Designing a nanobody against a Microviridae nonstructural protein

The surface we are looking at belongs to a nonstructural protein from an unclassified member of the Microviridae. Our nanobody covers a patch of strand, helix and loop, where aromatic and aliphatic side chains lie beside polar and charged ones. Every structure and outcome here comes from computation, and none is an experimental observation.

The target sequence: MKIFTVHDSKAEAYLPPFYMKTKGEALRAFETTVKDTNSQFNKYPHDYTLVELGNFDENSAAIVTHQAPLILANASEYIH

The starting nanobody: QVQLQESGGGLVQAGGSLRLSCAGSGRTYSIYLYAWFRQAPGKEREFVSSINWFPPSIVYRDSVKGRFTIARDNAANAVYLQMNSLKPEDTAVYYCAAKSSGSNDFYWGQGTQVTVSS

Predicted structure:
Amino acid sequence: MKIFTVHDSKAEAYLPPFYMKTKGEALRAFETTVKDTNSQFNKYPHDYTLVELGNFDENSAAIVTHQAPLILANASEYIH
Amino acid sequence: QVQLQESGGGLVQAGGSLRLSCAGSGRTYSIYLYAWFRQAPGKEREFVSSINWFPPSIVYRDSVKGRFTIARDNAANAVYLQMNSLKPEDTAVYYCAAKSSGSNDFYWGQGTQVTVSS
């Protein structure tokens, strides 16, 4: 499992982390939410950045983080 | 920082419906979770439902699942609780609550009374 979160630059904080099997799944969920006009990602797209934190090994329960959060996308990339 | 105001409570017969609203004001831009709690006289405040907006996730207390529906409206800075098939056991003060990024505590509304008569 990969570990993801979203950085909120106005709050200077991260949302609670979540798990998905692949980066592609996280990117798809993020894009879908950004394109929802009823979402804060749509309303304030420059403020929200999807990041990958690391991995959770389902066999050993090990959590291994990247040296730094890996930036995947900013919400503004999906707004035209 | 965030102020929450509930509305839509009242008296209803068993089997009836009510829709509660919670309007947020102030620094609402970092709210990631809205929740409803309720408290009957002489009892502890209990969780009813929550909505986490990303990844989208909705949770219900088992006793209200299938009868209550939570929804949010970001344009109105609001959250709603549709309460159907109401029972006398649902009688309580209902509180809106919210969590923001970077805060450990809930923001709370003042509450709205719901009374279900048999």
């Amino acid at each position: 499992m990969k570990i993801f979160t979203v950085h909120d630059s106005k709050a200077e904080a991260y949302l609670p982390p979540f798990y998905m099997k692949t980066k592609g799944e996280a990117l798809r969920a993020f894009e879908t939410t950004v394109k929802d006009t009823n979402s804060q990602f749509n309303k304030y797209p420059h403020d929200y950045t999807l990041v990958e934190l690391g991995n959770f090994d389902e066999n050993s329960a090990a959590i291994v983080t990247h040296q730094a959060p890996l930036i995947l996308a900013n919400a503004s990339e999906y707004i035209h | 920082q965030v102020q929450l105001q509930e509305s839509g409570g009242g008296l209803v017969q068993a089997g009836g419906s009510l829709r509660l609203s919670c309007a947020g004001s102030g620094r609402t831009y970092s709210i990631y979770l809205y929740a409803w709690f309720r408290q009957a006289p002489g009892k502890e405040r209990e969780f009813v439902s929550s909505i986490n907006w990303f990844p989208p996730s909705i949770v219900y207390r088992d006793s209200v699942k299938g009868r209550f529906t939570i929804a949010r409206d970001n344009a109105a800075n609001a959250v709603y609780l549709q309460m159907n098939s109401l029972k006398p056991e649902d009688t309580a003060v209902y509180y809106c609550a919210a969590k923001s990024s970077g805060s450990n505590d809930f923001y709370w509304g003042q509450g709205t009374q719901v009374t279900v008569s048999s």

Residues are numbered sequentially along each chain, without an antibody numbering scheme. At the start, the binder's CDR1 lies against target D8, K10, L15, P16, Q40 and Y48, its CDR2 meets a largely hydrophobic area around target F18 and F41, and its framework reaches target N38. Each round mutates the best design so far, which we call the parent sequence.

1. We begin with four mutations, T28I, Y29K, P55G and S101R, and the design ranks far worse. The model finds no reliable way to dock it. In the parent, binder Y29 rests on target K10 and P55 on target F18, while T28 and S101 only graze the surface. A lysine near K10 could be repelled, and glycine could loosen CDR2, but we cannot separate the four effects.

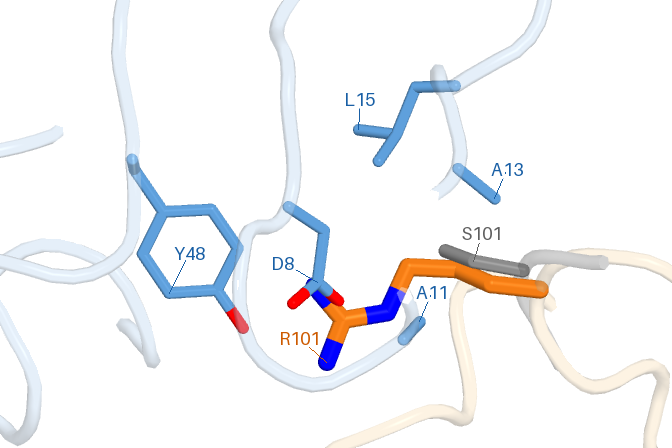
S101R, with the variant laid onto the earlier design's pose near target D8, A11, A13, L15 and Y48; the old side chain is gray, the new one orange and the target's residues blue. Each close-up shows one of several predicted models, with close polar atoms joined by dashes; some don't hold up in repeat predictions, and the text doesn't count them.

2. Y29Q in CDR1 and F54L in CDR2 together come out behind in the prediction, again without a dependable pose. The parent's F54 nestles among target V6, F18, A29, F30, T33 and F41. Leucine is hydrophobic too, but smaller and not flat, so it may fill that pocket poorly.

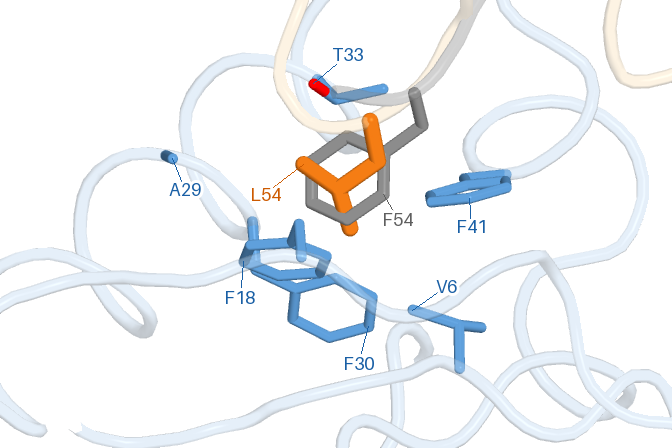
F54L amid target V6, F18, A29, F30, T33 and F41.

3. Y29Q by itself ranks better and becomes the parent sequence. Like the tyrosine, the glutamine lies against target K10 and makes backbone hydrogen bonds with Q40 and Y48. It adds packing on target Y44 and a hydrogen bond to D47, which suggests that a flexible amide suits this polar spot. It also points to F54L as the liability in round 2.

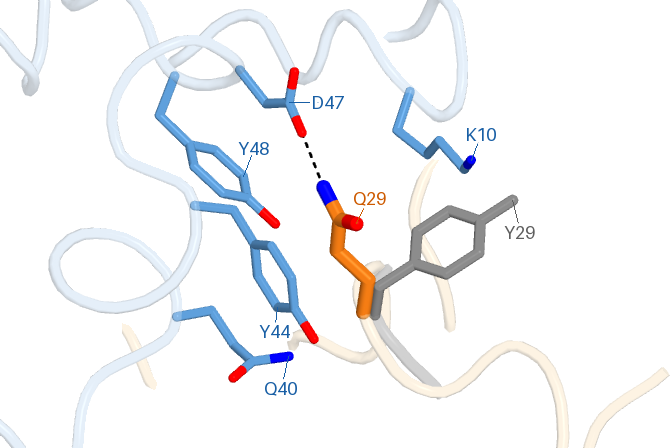
Y29Q beside target K10, Q40, Y44, D47 and Y48.

4. With S101T in CDR3, the nanobody is predicted to bind more tightly, and we carry the mutation forward. In the current parent, the serine touches target D8 and hydrogen-bonds to it. Threonine keeps that bond and also contacts target A11, A13, Y14 and L15. Its extra methyl group plausibly fills a shallow hollow while the hydroxyl serves the aspartate.

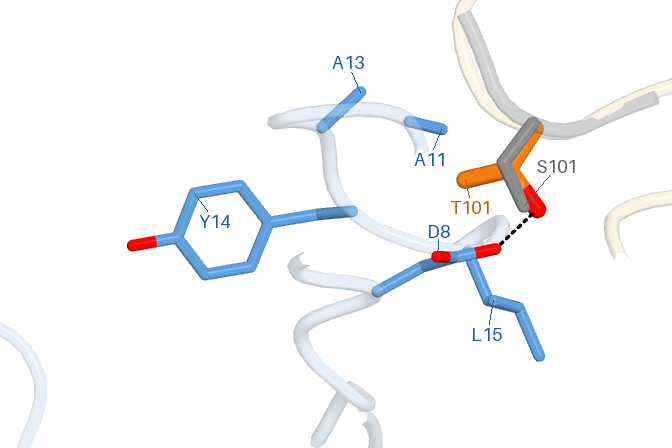
T101, from the S101T mutation, with target D8, A11, A13, Y14 and L15.

5. Next come N52R and W53F in CDR2. The pair comes out ahead in the prediction, and both join the parent sequence. Binder position 52 has no lasting target contact before or after, and F53 covers the same target residues as the tryptophan: T33, S39, Q40 and F41. Framework A75 gains a backbone hydrogen bond with target N38. The binder may sit a little differently, but neither mutation can claim the credit alone.

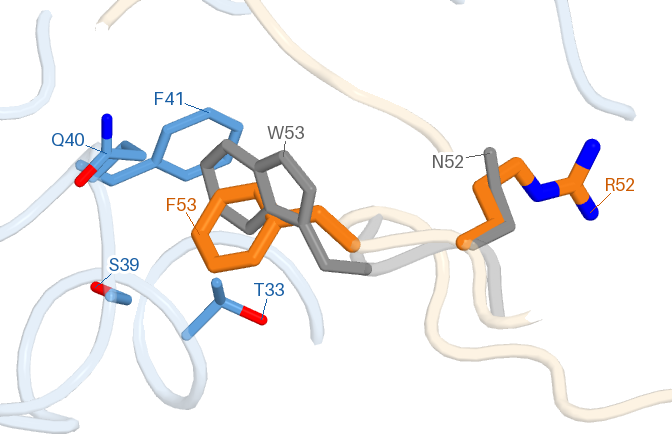
W53F and N52R, with target T33, S39, Q40 and F41.

6. Q29M with S30Y makes the design far less likely to bind, by the model. Methionine holds none of the glutamine's contacts. Binder S30 had a hydrogen bond to target D8, whereas the tyrosine leans on target L15, Q40, F41 and Y48. Binder N74 and A75 also lose their bonds with target N38. The new packing seems a poor trade for so many polar links.

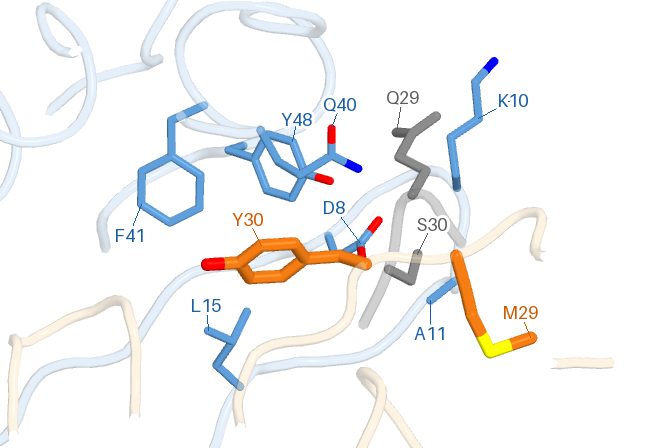
Q29M and S30Y among target D8, K10, A11, L15, Q40, F41 and Y48.

7. P56E, in CDR2, ranks about the same, so the parent sequence stays. The proline only brushes target T33, and the glutamate makes no steady contact. Binder R52 now packs against target P16 and hydrogen-bonds to its backbone, while N74 and A75 let go of target N38. Position 56 appears to be a tolerant spot at the rim.

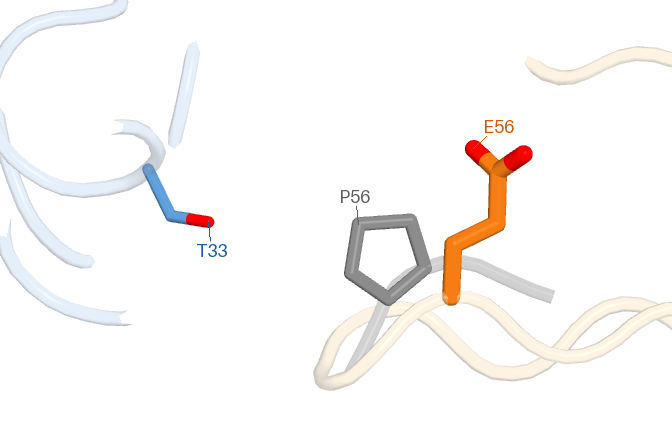
P56E near target T33.

8. One residue back along the loop, P55W ranks far worse. The proline sits on target F18, but the tryptophan finds no stable partner. Next door, binder F54 loses target V6, F18 and A29 and picks up L15. The likely reading is that the compact, rigid proline helps aim F54 into its pocket, and a bulky replacement pulls it out of line.

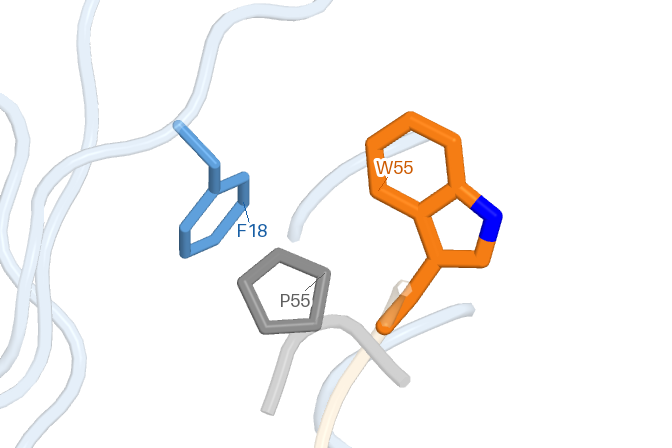
P55W next to target F18.

9. T101I is predicted to bind more weakly. Isoleucine touches the same five target residues as threonine, and binder F54 even gains target L15, but the hydrogen bond to target D8 is gone. Since this is a single mutation, we can reasonably infer that the hydroxyl matters: covering a carboxylate without offering it a partner is usually costly.

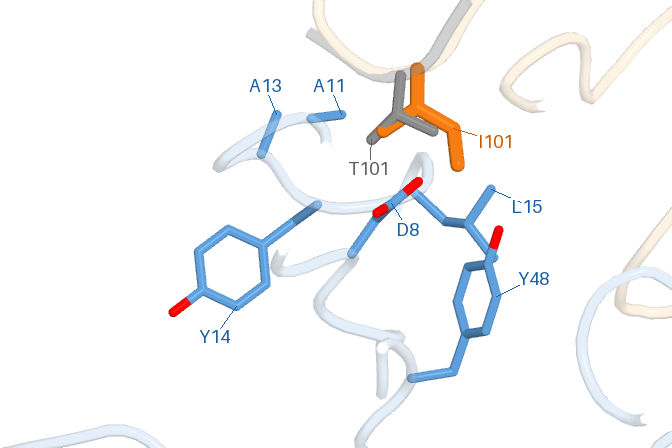
T101I with target D8, A11, A13, Y14, L15 and Y48.

10. Combining Y32G with T101V leaves the design far behind in the prediction. Glycine gives up the packing of binder Y32 on target P16 and may make CDR1 floppier. Valine has nearly threonine's shape and keeps target A11, A13, Y14 and L15, yet loses D8 altogether. Either loss could contribute.

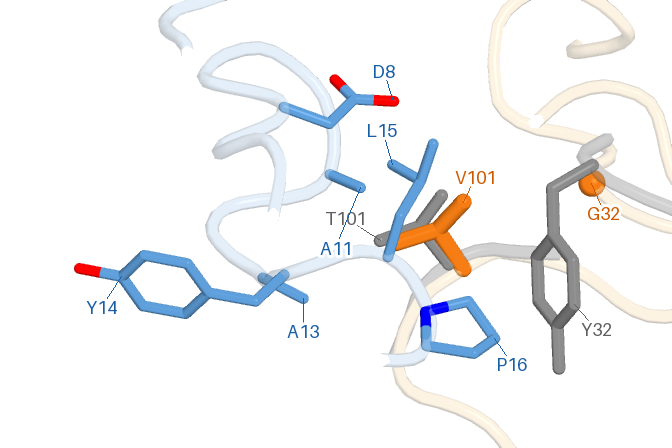
T101V and Y32G, with target D8, A11, A13, Y14, L15 and P16.

11. A design with Q29M, Y32F, P56T and T101Y ranks worse. Binder F32 still rests on target P16, and T56 stays clear of the target. M29 touches target Q40 and Y44 but makes none of the glutamine's hydrogen bonds. Y101 bonds to target D8 while giving up A11, A13 and Y14, and binder S30 loses its own bond to D8. The blame cannot be divided, though a hydroxyl on a large ring looks like an incomplete substitute for threonine.

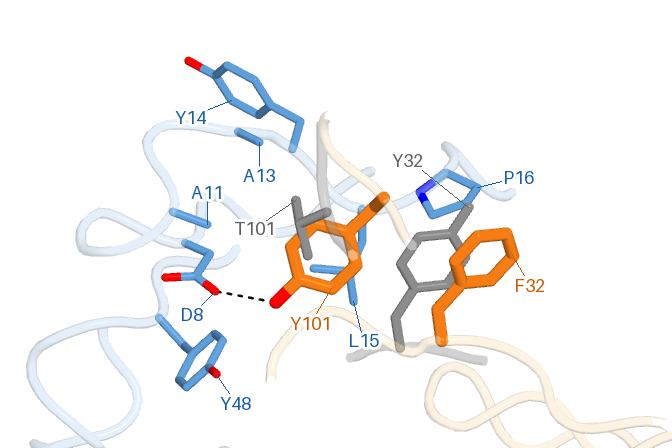
T101Y and Y32F, with target D8, A11, A13, Y14, L15, P16 and Y48.

12. For Y32R plus T101H, the model predicts much weaker binding. Arginine keeps contact with target P16. Histidine keeps a hydrogen bond to target D8, but exchanges A11, A13 and Y14 for Y48. Although binder I31 gains a backbone bond with target Q40, Q29 loses target K10 and D47, and S30 loses D8. One or both new side chains may be nudging CDR1 out of place.

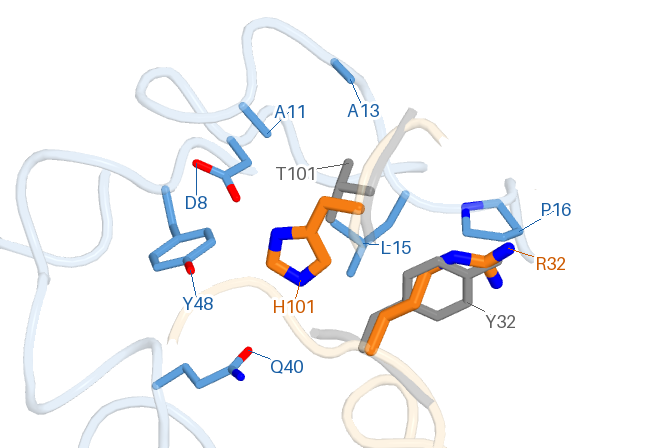
T101H and Y32R, with target D8, A11, A13, L15, P16, Q40 and Y48.

13. S57T comes out level in the prediction and is not kept. Neither side chain at this CDR2 position has a steady hold on the target. The contact between binder R52 and target P16 appears again, as in round 7, with no evident benefit.

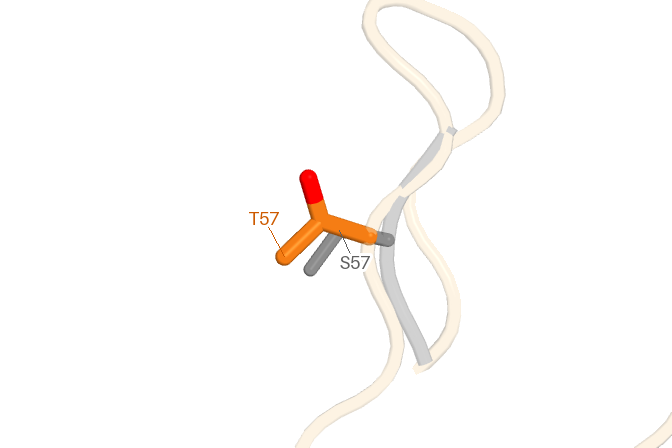
S57T, with no target residue close enough to be drawn.

14. With Y34M in CDR1, P56E in CDR2, and S103R and N104K in CDR3, the design is more likely to bind, by the model, and all four enter the parent sequence. None of the new residues contacts the target consistently. Binder R52 engages target P16, while F53 releases target T33, S39 and Q40. These contacts do not explain the gain, since P56E alone and the R52 contact have both accompanied unchanged outcomes. Loop shape or overall charge might be involved.

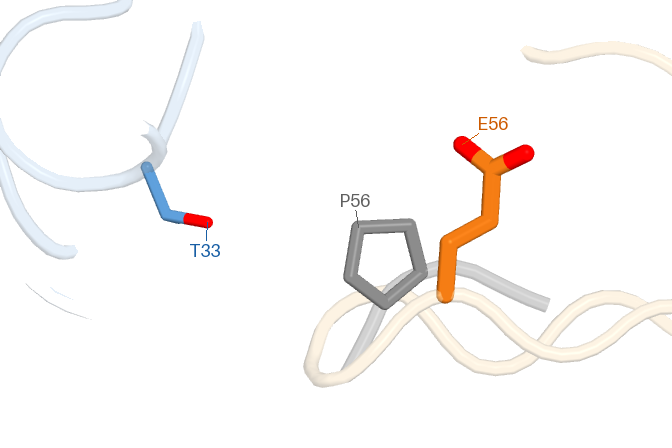
P56E and target T33.

15. T28I, Y32N, F54S and T101A together rank far worse, and no trustworthy pose emerges. In the parent, binder T28 has a backbone hydrogen bond with target Q40, Y32 covers target L15 and P16, F54 fills the hydrophobic pocket, and T101 bonds to target D8. Removing two rings and the T101 hydroxyl probably strips away several supports at once.

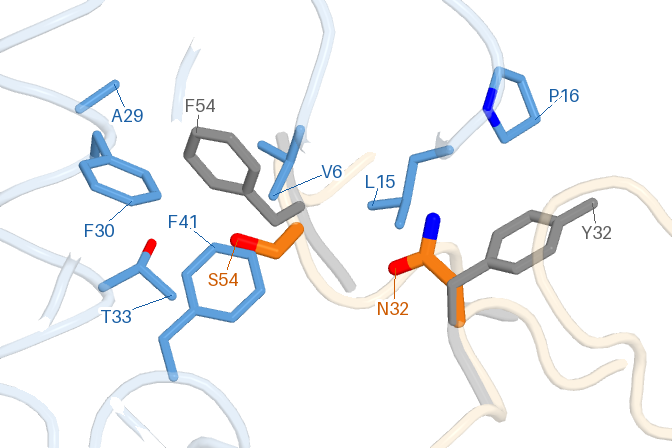
F54S and Y32N, with the variant laid onto the earlier design's pose near target V6, L15, P16, A29, F30, T33 and F41.

16. S30L is predicted to bind far more weakly. Leucine packs against target K10 and A11 but cannot replace the serine's hydrogen bond to D8. The damage spreads: binder Q29 loses target K10 and its backbone bond with Q40, and T101 loses its bond to D8. Together with round 6, this suggests that position 30 has room only for something small and polar.

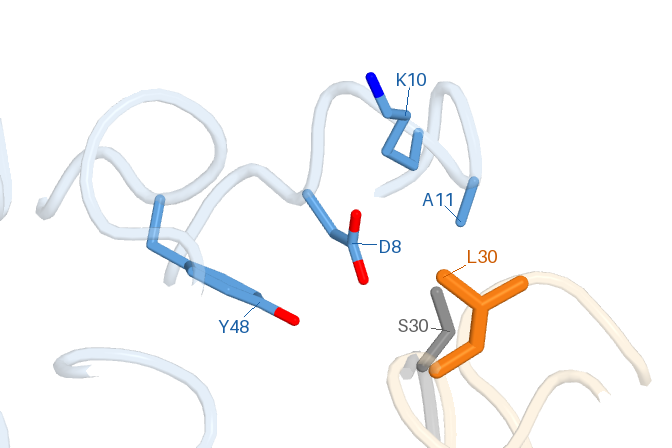
S30L beside target D8, K10, A11 and Y48.

The best design overall is the one from round 14. It carries Y29Q, Y34M, N52R, W53F, P56E, S101T, S103R and N104K, ranks far better than the start, and has a confidently predicted interface.

Its sequence: QVQLQESGGGLVQAGGSLRLSCAGSGRTQSIYLMAWFRQAPGKEREFVSSIRFFPESIVYRDSVKGRFTIARDNAANAVYLQMNSLKPEDTAVYYCAAKSTGRKDFYWGQGTQVTVSS

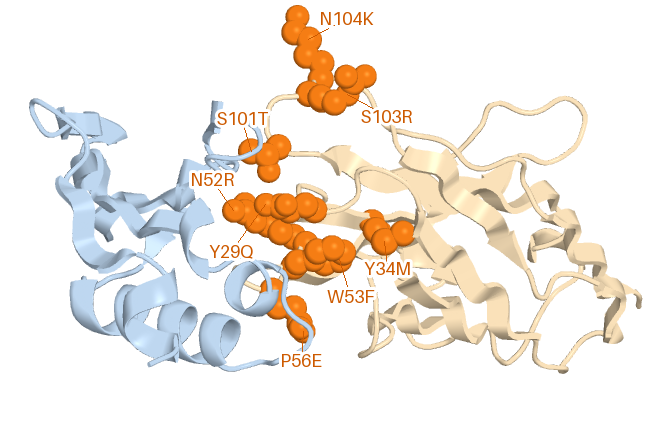
The whole final complex, with the target pale blue, the binder pale orange and the side chains that differ from the start as orange spheres.

So what does this target want? The predictions favor small hydroxyl side chains around target D8: serine at binder position 30, and threonine at 101, which also packs on target A11, A13, Y14 and L15. They favor glutamine at binder 29, reaching target K10, Q40, Y44, D47 and Y48. For the pocket lined by target V6, F18, A29, F30, T33 and F41, they favor phenylalanine at binder 54, with proline at 55 beside it. Tyrosine at binder 32, over target L15 and P16, seems worth keeping, although it is never mutated alone. Binder T28, R52 and N74 add hydrogen bonds involving backbone atoms, while 56 and 57 tolerate the changes tried.

The predictions argue against shrinking binder F54, putting bulk at 30 or 55, and trading the hydrogen bonds to target D8 for hydrophobic contact.